Side-chain substitutions in an antibody Fv against a Rap1a domain protein

The target is a Rap1a immunity protein domain-containing protein from Betaproteobacteria.

Target sequence: MKLFRIIPLIIGAVLLSQANAFAQSDLPKNDASTAALVELCKNLNDTDAQNFCFGFGEGVYQTYLANRNAKQKPSICFSSEAGTREVILQEFLAWNQSNPQFNQERAAKTLVRFFEARYPCK

Starting Fv, numbered sequentially along each chain: VH: QVQLQQSGDDLVKPGASVKLSCKASGYTFTDYAMDWIKQRPGQGLEWIGRIDPKNGEIYYNEIFKGKATLTVDISSSTAYIQLSSLSSEDSAVYFCARRGEKTPNPAYWGQGTSVTVSS VL: DIQMTQSPASLSASVGETVTITCRTSGDISVFLAWYQQKQGKSPQLLVYNTNILADGVPSRFSGSGSVTQYTLKISSLQPEDFGNYYCQHTNRSPYTFGGGTKVEIK

The two are predicted to dock like this:
Amino acid sequence: MKLFRIIPLIIGAVLLSQANAFAQSDLPKNDASTAALVELCKNLNDTDAQNFCFGFGEGVYQTYLANRNAKQKPSICFSSEAGTREVILQEFLAWNQSNPQFNQERAAKTLVRFFEARYPCK
Amino acid sequence: QVQLQQSGDDLVKPGASVKLSCKASGYTFTDYAMDWIKQRPGQGLEWIGRIDPKNGEIYYNEIFKGKATLTVDISSSTAYIQLSSLSSEDSAVYFCARRGEKTPNPAYWGQGTSVTVSS
Amino acid sequence: DIQMTQSPASLSASVGETVTITCRTSGDISVFLAWYQQKQGKSPQLLVYNTNILADGVPSRFSGSGSVTQYTLKISSLQPEDFGNYYCQHTNRSPYTFGGGTKVEIK
């Protein structure tokens, strides 16, 4: 069993590390788009790509938290039913297949949209 | 290897209660929620509920609230379902199942425990 | 609660045939649908999750598709071990209900 299955708390540091360690052939042509992120994240055999995917997703979520108004109702609520990062990544990839209209949008925006669709607040 | 060993079959009288067990091994018990599923003879599968052993949080199918009570004993890595006020409609095989590593869906199943309610 | 309607309730097929099983949902489950196989007297086994992802060890003759409210399991080139019951399940929101099942029998 690989130790990378549960790394919820060090995404920001992983993002910075992965930016410096990018394999040039794995860089998406439009690295801001949903399609580019999805292409990279599908590379399940590439540990660097997987770490980037997990770090990017955590970074998006932490940015949402940092910028939300704490006095307003949140739009994303992870429950104890939320799986590991591996589960969430597979859900995002499956959800994206049925939502290709977002492929040309900014990946961070699409991830927030996915989190809101899959993990809404009551 | 993940294993879920369920308790032996029960023959019970109407109106009684029964408590079924599911002993987990081969993984860290508190890392994965446990589902319970009912299957009446010759019928399909009915999802009863899910219990998270880490925090004791339970999600019931509403039709089983008041019928089923889910609990865990972390020290023995065992999940339980108690069925109350038994009637003939409760005669079924009861499965415990743990989700997969990459899916919230039940991927590892116990062998099932048959409960027969007869007068 | 989301109701899961499977069709057909049963079908007969020969080894080597291709069969298709459909699951319709009463509400949008996005793509969070799984398929299970249950052989007589055995526990269910997960075949497919998230619509089209094969569980570990599941042969590639199984495939899933669909979205929103209509989902399909396809079994290409049926083998003797594929006869049994098949169930869909959603994990969109609790309760995580199952379909009524489809029995696949040898012709």

Every structure described here is computed rather than measured, as is every gain, loss or lack of change.

1. The first design has glutamine in place of light Ser30, a CDR-L1 residue that only grazes target Trp95. The predicted effect is positive, and this design becomes the baseline. Glutamine rests against target Ala117 and hydrogen-bonds to its backbone. The longer side chain probably bridges a gap that serine cannot span.

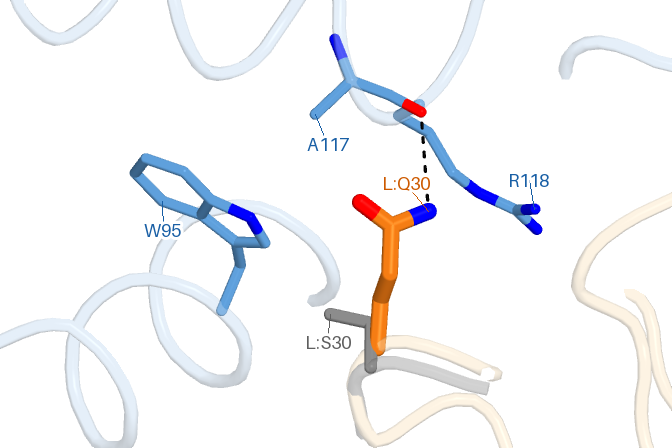
Glutamine (orange) in place of light Ser30 (gray), with target Trp95, Ala117 and Arg118 (blue). Each close-up shows one of several predicted models, with close polar atoms joined by dashes; some don't hold up in repeat predictions, and the text doesn't count them.

2. Valine goes in place of light Asn92 in CDR-L3, whose backbone hydrogen-bonds to target Arg118. The predicted effect is negative, so asparagine stays. The backbone bond survives, and the contacts therefore do not explain the loss. A β-branched, nonpolar side chain may suit this part of the loop less well.

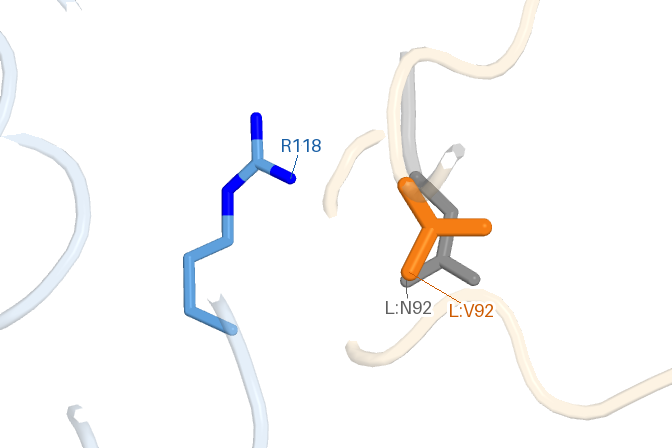
Valine in place of light Asn92, with target Arg118.

3. This design has arginine in place of light Tyr96, a CDR-L3 residue hydrogen-bonded to target Glu81. The predicted effect is strongly negative, and tyrosine is retained. The complex can no longer be modelled with confidence. Although arginine complements glutamate in charge, it may lack the shape and rigidity that the aromatic ring supplies.

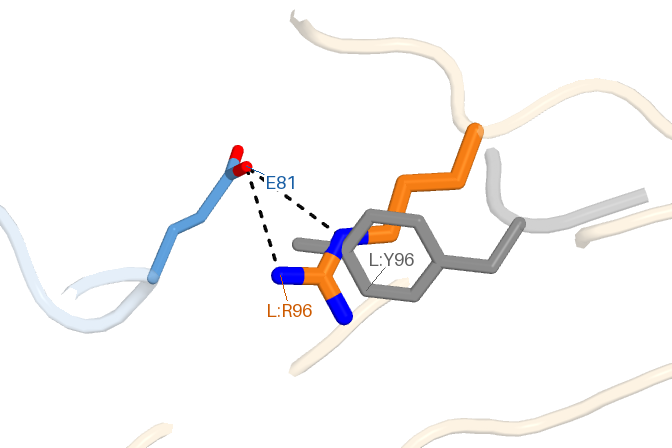
Arginine in place of light Tyr96, with target Glu81.

4. In CDR-H3, isoleucine stands in place of heavy Pro104, which lightly touches target Val87, Glu91 and Arg118. The substitution has a positive predicted effect and joins the baseline. Contact remains light but now extends to target Glu81 and Gly83. A branched aliphatic group may fill this space better, and removing proline may also let the loop adjust.

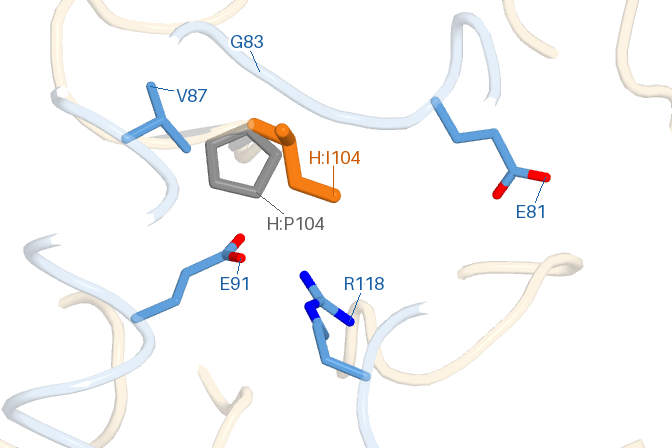
Isoleucine in place of heavy Pro104, with target Glu81, Gly83, Val87, Glu91 and Arg118.

5. Tyrosine is put in place of light Phe32, whose ring in CDR-L1 lies against target Glu91 and Arg118. The predicted effect is neutral, and the baseline keeps phenylalanine. Tyrosine packs against the same residues, while elsewhere heavy Asp52 loses its contact with target Ser80. The ring appears to do the work, with no net benefit from the hydroxyl.

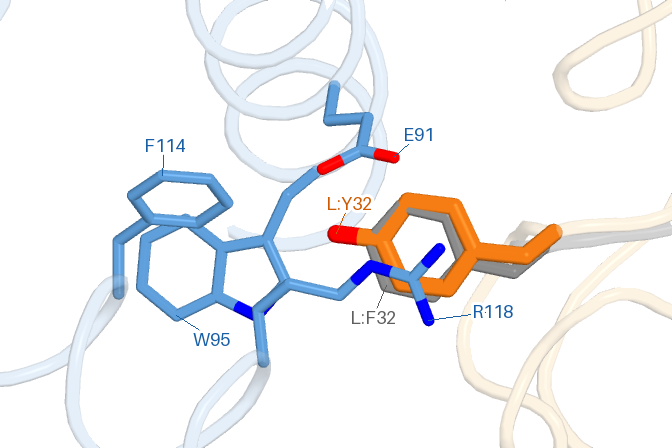
Tyrosine in place of light Phe32, with target Glu91, Trp95, Phe114 and Arg118.

6. The next design carries lysine in place of heavy Tyr59, a CDR-H2 residue that hydrogen-bonds to target Ser80 and leans on target Glu81. Little change is predicted, and tyrosine stays. Lysine keeps the packing but not the hydrogen bond, and heavy Asp52 again loses contact with target Ser80. A positive charge near the glutamate may offset these losses.

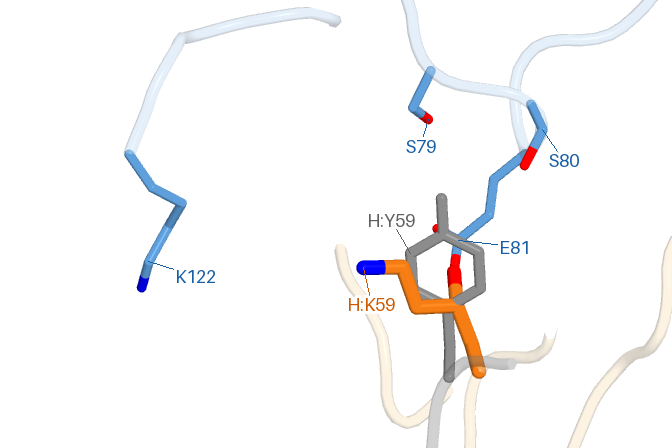
Lysine in place of heavy Tyr59, with target Ser79, Ser80, Glu81 and Lys122.

7. Valine is tried in place of heavy Ile104, which brushes target Glu81, Gly83, Val87, Glu91 and Arg118. With a neutral predicted effect, isoleucine remains in the baseline. Valine makes the same faint contacts and also reaches target Ala82. Both side chains are β-branched and nonpolar, which seems to matter more than their small difference in size.

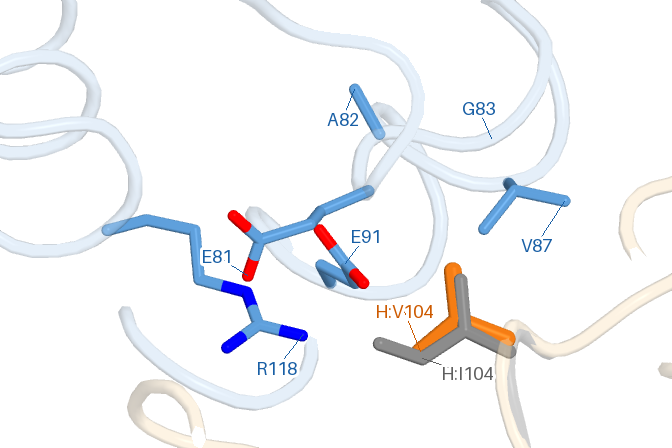
Valine in place of heavy Ile104, with target Glu81, Ala82, Gly83, Val87, Glu91 and Arg118.

8. Also in CDR-H3, leucine goes in place of heavy Lys102, which has only glancing contact with target Val87 and Gln90. Here the predicted effect is positive, and leucine is carried forward. It settles against Glu86 and Gln90 on a target helix. These polar residues have methylene groups in their side chains, which probably offer a surface for a compact hydrophobic partner.

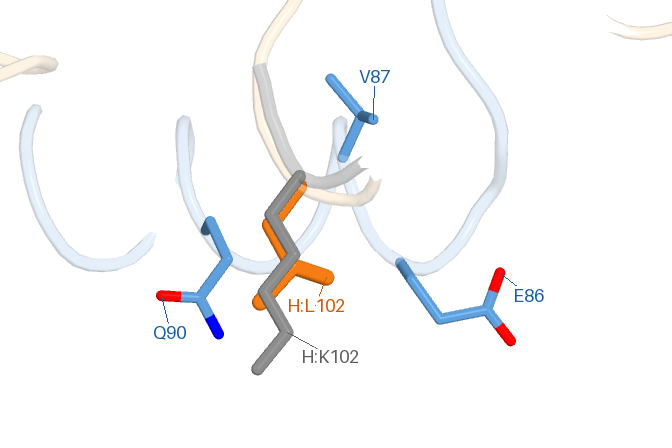
Leucine in place of heavy Lys102, with target Glu86, Val87 and Gln90.

9. This design has leucine in place of light Val31, which sits against target Ala94 from CDR-L1. A large negative effect is predicted, so valine is kept. No reliable bound arrangement emerges. The fit against the small alanine may be too close to admit a longer side chain that branches farther from the backbone.

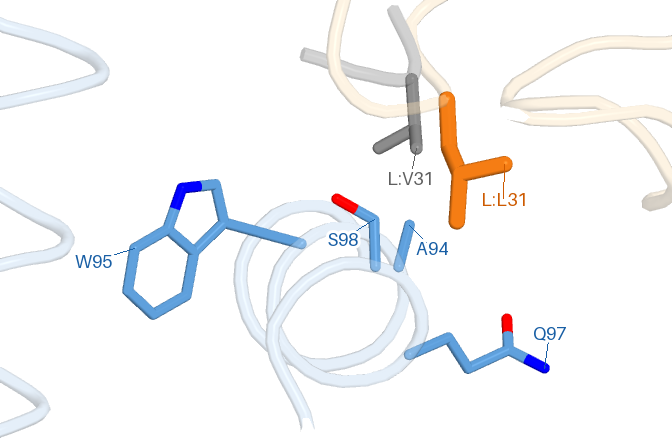
Leucine in place of light Val31, with target Ala94, Trp95, Gln97 and Ser98.

10. Proline is introduced in place of light Phe32, the aromatic partner of target Glu91 and Arg118. The predicted effect is strongly negative, leaving the baseline as it is. The Fv cannot be placed confidently on the target. Proline removes the aromatic surface and constrains the CDR-L1 backbone, and either change could be responsible.

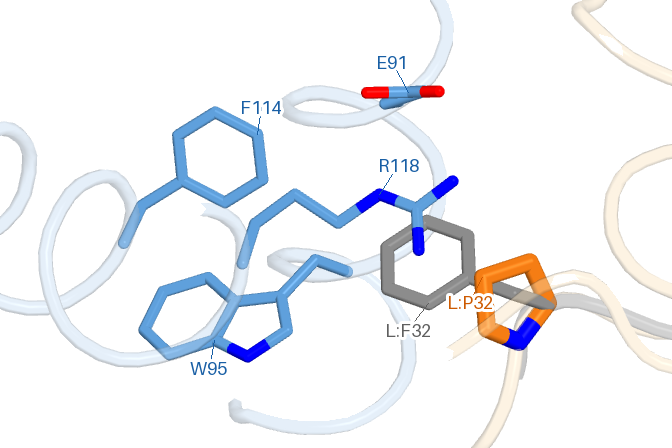
Proline in place of light Phe32, overlaid on the earlier design's pose, with target Glu91, Trp95, Phe114 and Arg118.

11. In CDR-L2, threonine stands in place of light Ile53, which makes no persistent contact with the target. The predicted effect is positive, and threonine enters the baseline. It makes no lasting contact either, so the contacts leave the gain unexplained. An indirect influence is possible, since neighbouring light Asn52 hydrogen-bonds to target Gln97.

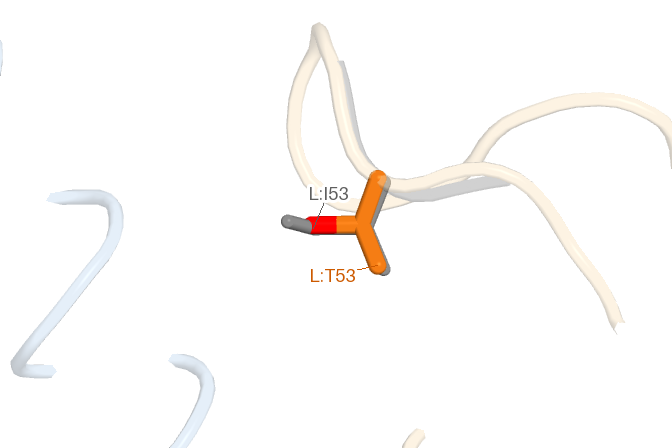
Threonine in place of light Ile53, with no target residue near enough to show.

12. Asparagine goes in place of heavy Ile104, which loosely contacts target Glu81, Gly83, Val87, Glu91 and Arg118. The substitution has a negative predicted effect and is not kept. Asparagine hydrogen-bonds to the backbone of target Glu81, and light Ser94 gains a backbone hydrogen bond with the same residue. These bonds may not repay the loss of broad nonpolar contact and the cost of stripping water from an amide.

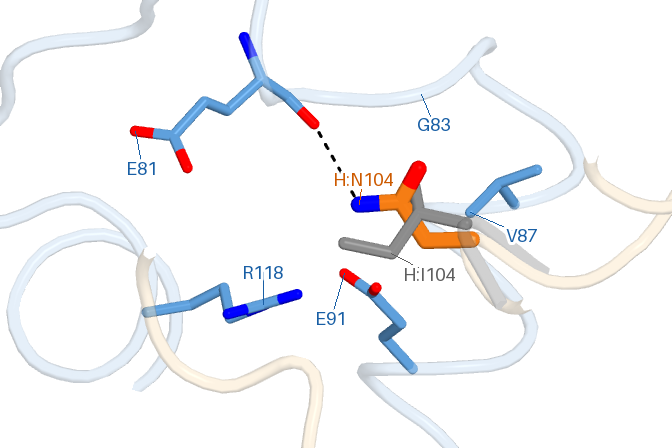
Asparagine in place of heavy Ile104, with target Glu81, Gly83, Val87, Glu91 and Arg118.

13. Glutamine is tried in place of light Phe32, whose ring meets target Glu91 and Arg118. The predicted effect is large and negative, and phenylalanine stays. The modelled complex is too uncertain for contacts to be assigned. Glutamine lacks proline's backbone constraint yet also fares badly, whereas tyrosine is tolerated, which points to a need for the aromatic ring itself.

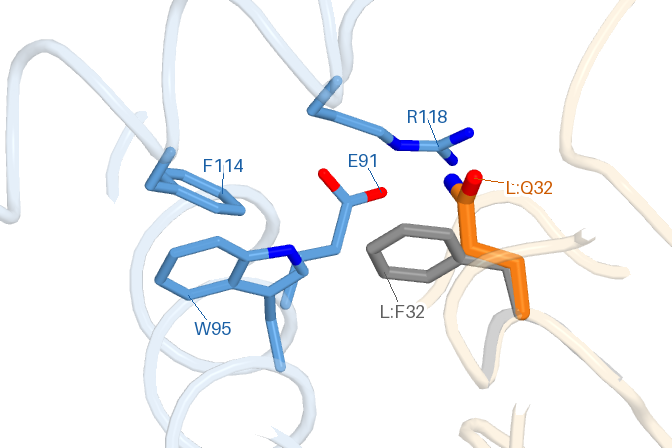
Glutamine in place of light Phe32, overlaid on the earlier design's pose, with target Glu91, Trp95, Phe114 and Arg118.

14. This design carries aspartate in place of heavy Glu57, a CDR-H2 residue hydrogen-bonded to target Ser80. The prediction is essentially unchanged, so glutamate remains. Aspartate preserves the bond and also packs against the serine. A carboxylate can apparently reach this target loop from a side chain of either length.

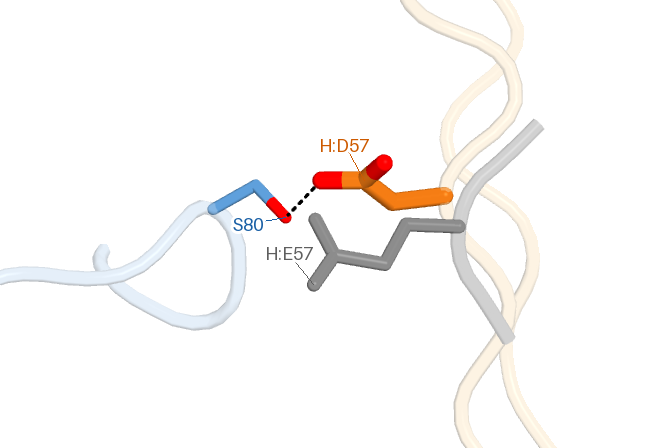
Aspartate in place of heavy Glu57, with target Ser80.

15. Phenylalanine is put in place of heavy Arg99, a CDR-H3 residue that skims target Thr84 and Val87. The predicted effect is neutral, and the baseline retains arginine. Phenylalanine touches the same residues and target Gly83, all faintly. Neither side chain engages the target closely, which may be why so great a change in chemistry matters so little.

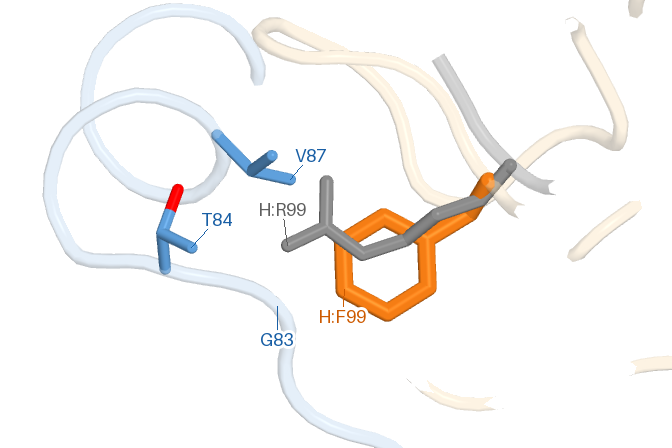
Phenylalanine in place of heavy Arg99, with target Gly83, Thr84 and Val87.

16. Glycine goes in place of light Gln30, which lies against target Ala117 and hydrogen-bonds to its backbone. A strongly negative effect is predicted, and glutamine is kept. The design has no dependable position on the target. Losing the glutamine contacts is probably only part of the cause, since the original serine also lacks them. Glycine may in addition loosen the loop that presents light Val31 and Phe32.

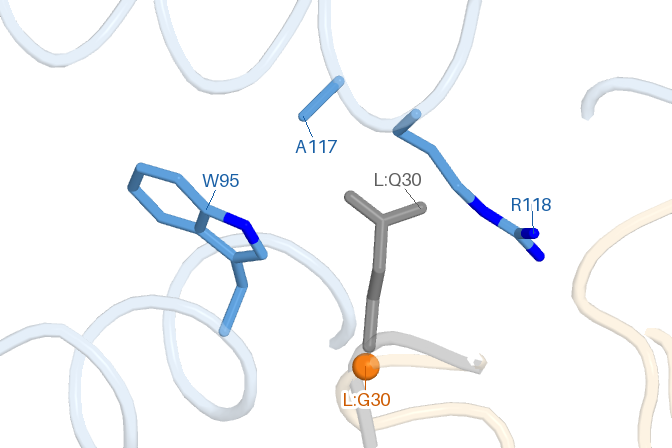
Glycine in place of light Gln30, overlaid on the earlier design's pose, with target Trp95, Ala117 and Arg118.

The best design overall is design 11, which is predicted to be far better than the starting Fv. It combines glutamine in place of light Ser30, threonine in place of light Ile53, leucine in place of heavy Lys102 and isoleucine in place of heavy Pro104. Its interface is modelled with confidence.

Final sequence: VH: QVQLQQSGDDLVKPGASVKLSCKASGYTFTDYAMDWIKQRPGQGLEWIGRIDPKNGEIYYNEIFKGKATLTVDISSSTAYIQLSSLSSEDSAVYFCARRGELTINPAYWGQGTSVTVSS VL: DIQMTQSPASLSASVGETVTITCRTSGDIQVFLAWYQQKQGKSPQLLVYNTNTLADGVPSRFSGSGSVTQYTLKISSLQPEDFGNYYCQHTNRSPYTFGGGTKVEIK

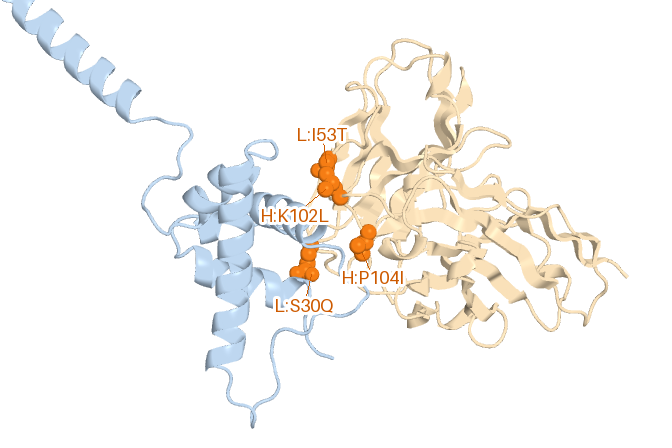
The whole final complex, with the target in pale blue, the Fv in pale orange and the side chains that differ from the start as orange spheres.

Against the target's helices, the predictions favor a closely fitted CDR-L1. This means glutamine at light 30 to reach the backbone of target Ala117, compact valine at light 31 against target Ala94 and Trp95, and an aromatic ring at light 32 against target Glu91 and Arg118. Light Thr91 and Asn92 also hold that arginine through backbone hydrogen bonds. Light Asn50 and Asn52, neither of them varied, meet target Ala94 and Gln97 respectively, and threonine is preferred to isoleucine at light 53 despite making no steady contact.

In CDR-H3 the predictions favor branched nonpolar side chains: leucine at heavy 102 against target Glu86 and Gln90, and isoleucine or valine at heavy 104. The target loop bearing Ser80 and Glu81 takes hydrogen bonds from light Tyr96, heavy Tyr59 and an acidic residue at heavy 57. The heavy chain allows some latitude here, accepting lysine at 59 and, nearby, phenylalanine at 99.

The changes most strongly disfavored in the predictions all lie in the light chain: glycine at 30, leucine at 31, loss of the aromatic ring at 32 and arginine at 96. Valine at light 92 and asparagine at heavy 104 are also unfavorable. On this surface, a complementary charge or an added hydrogen bond does not by itself improve predicted binding, and the shape of the side chain appears to count at least as much.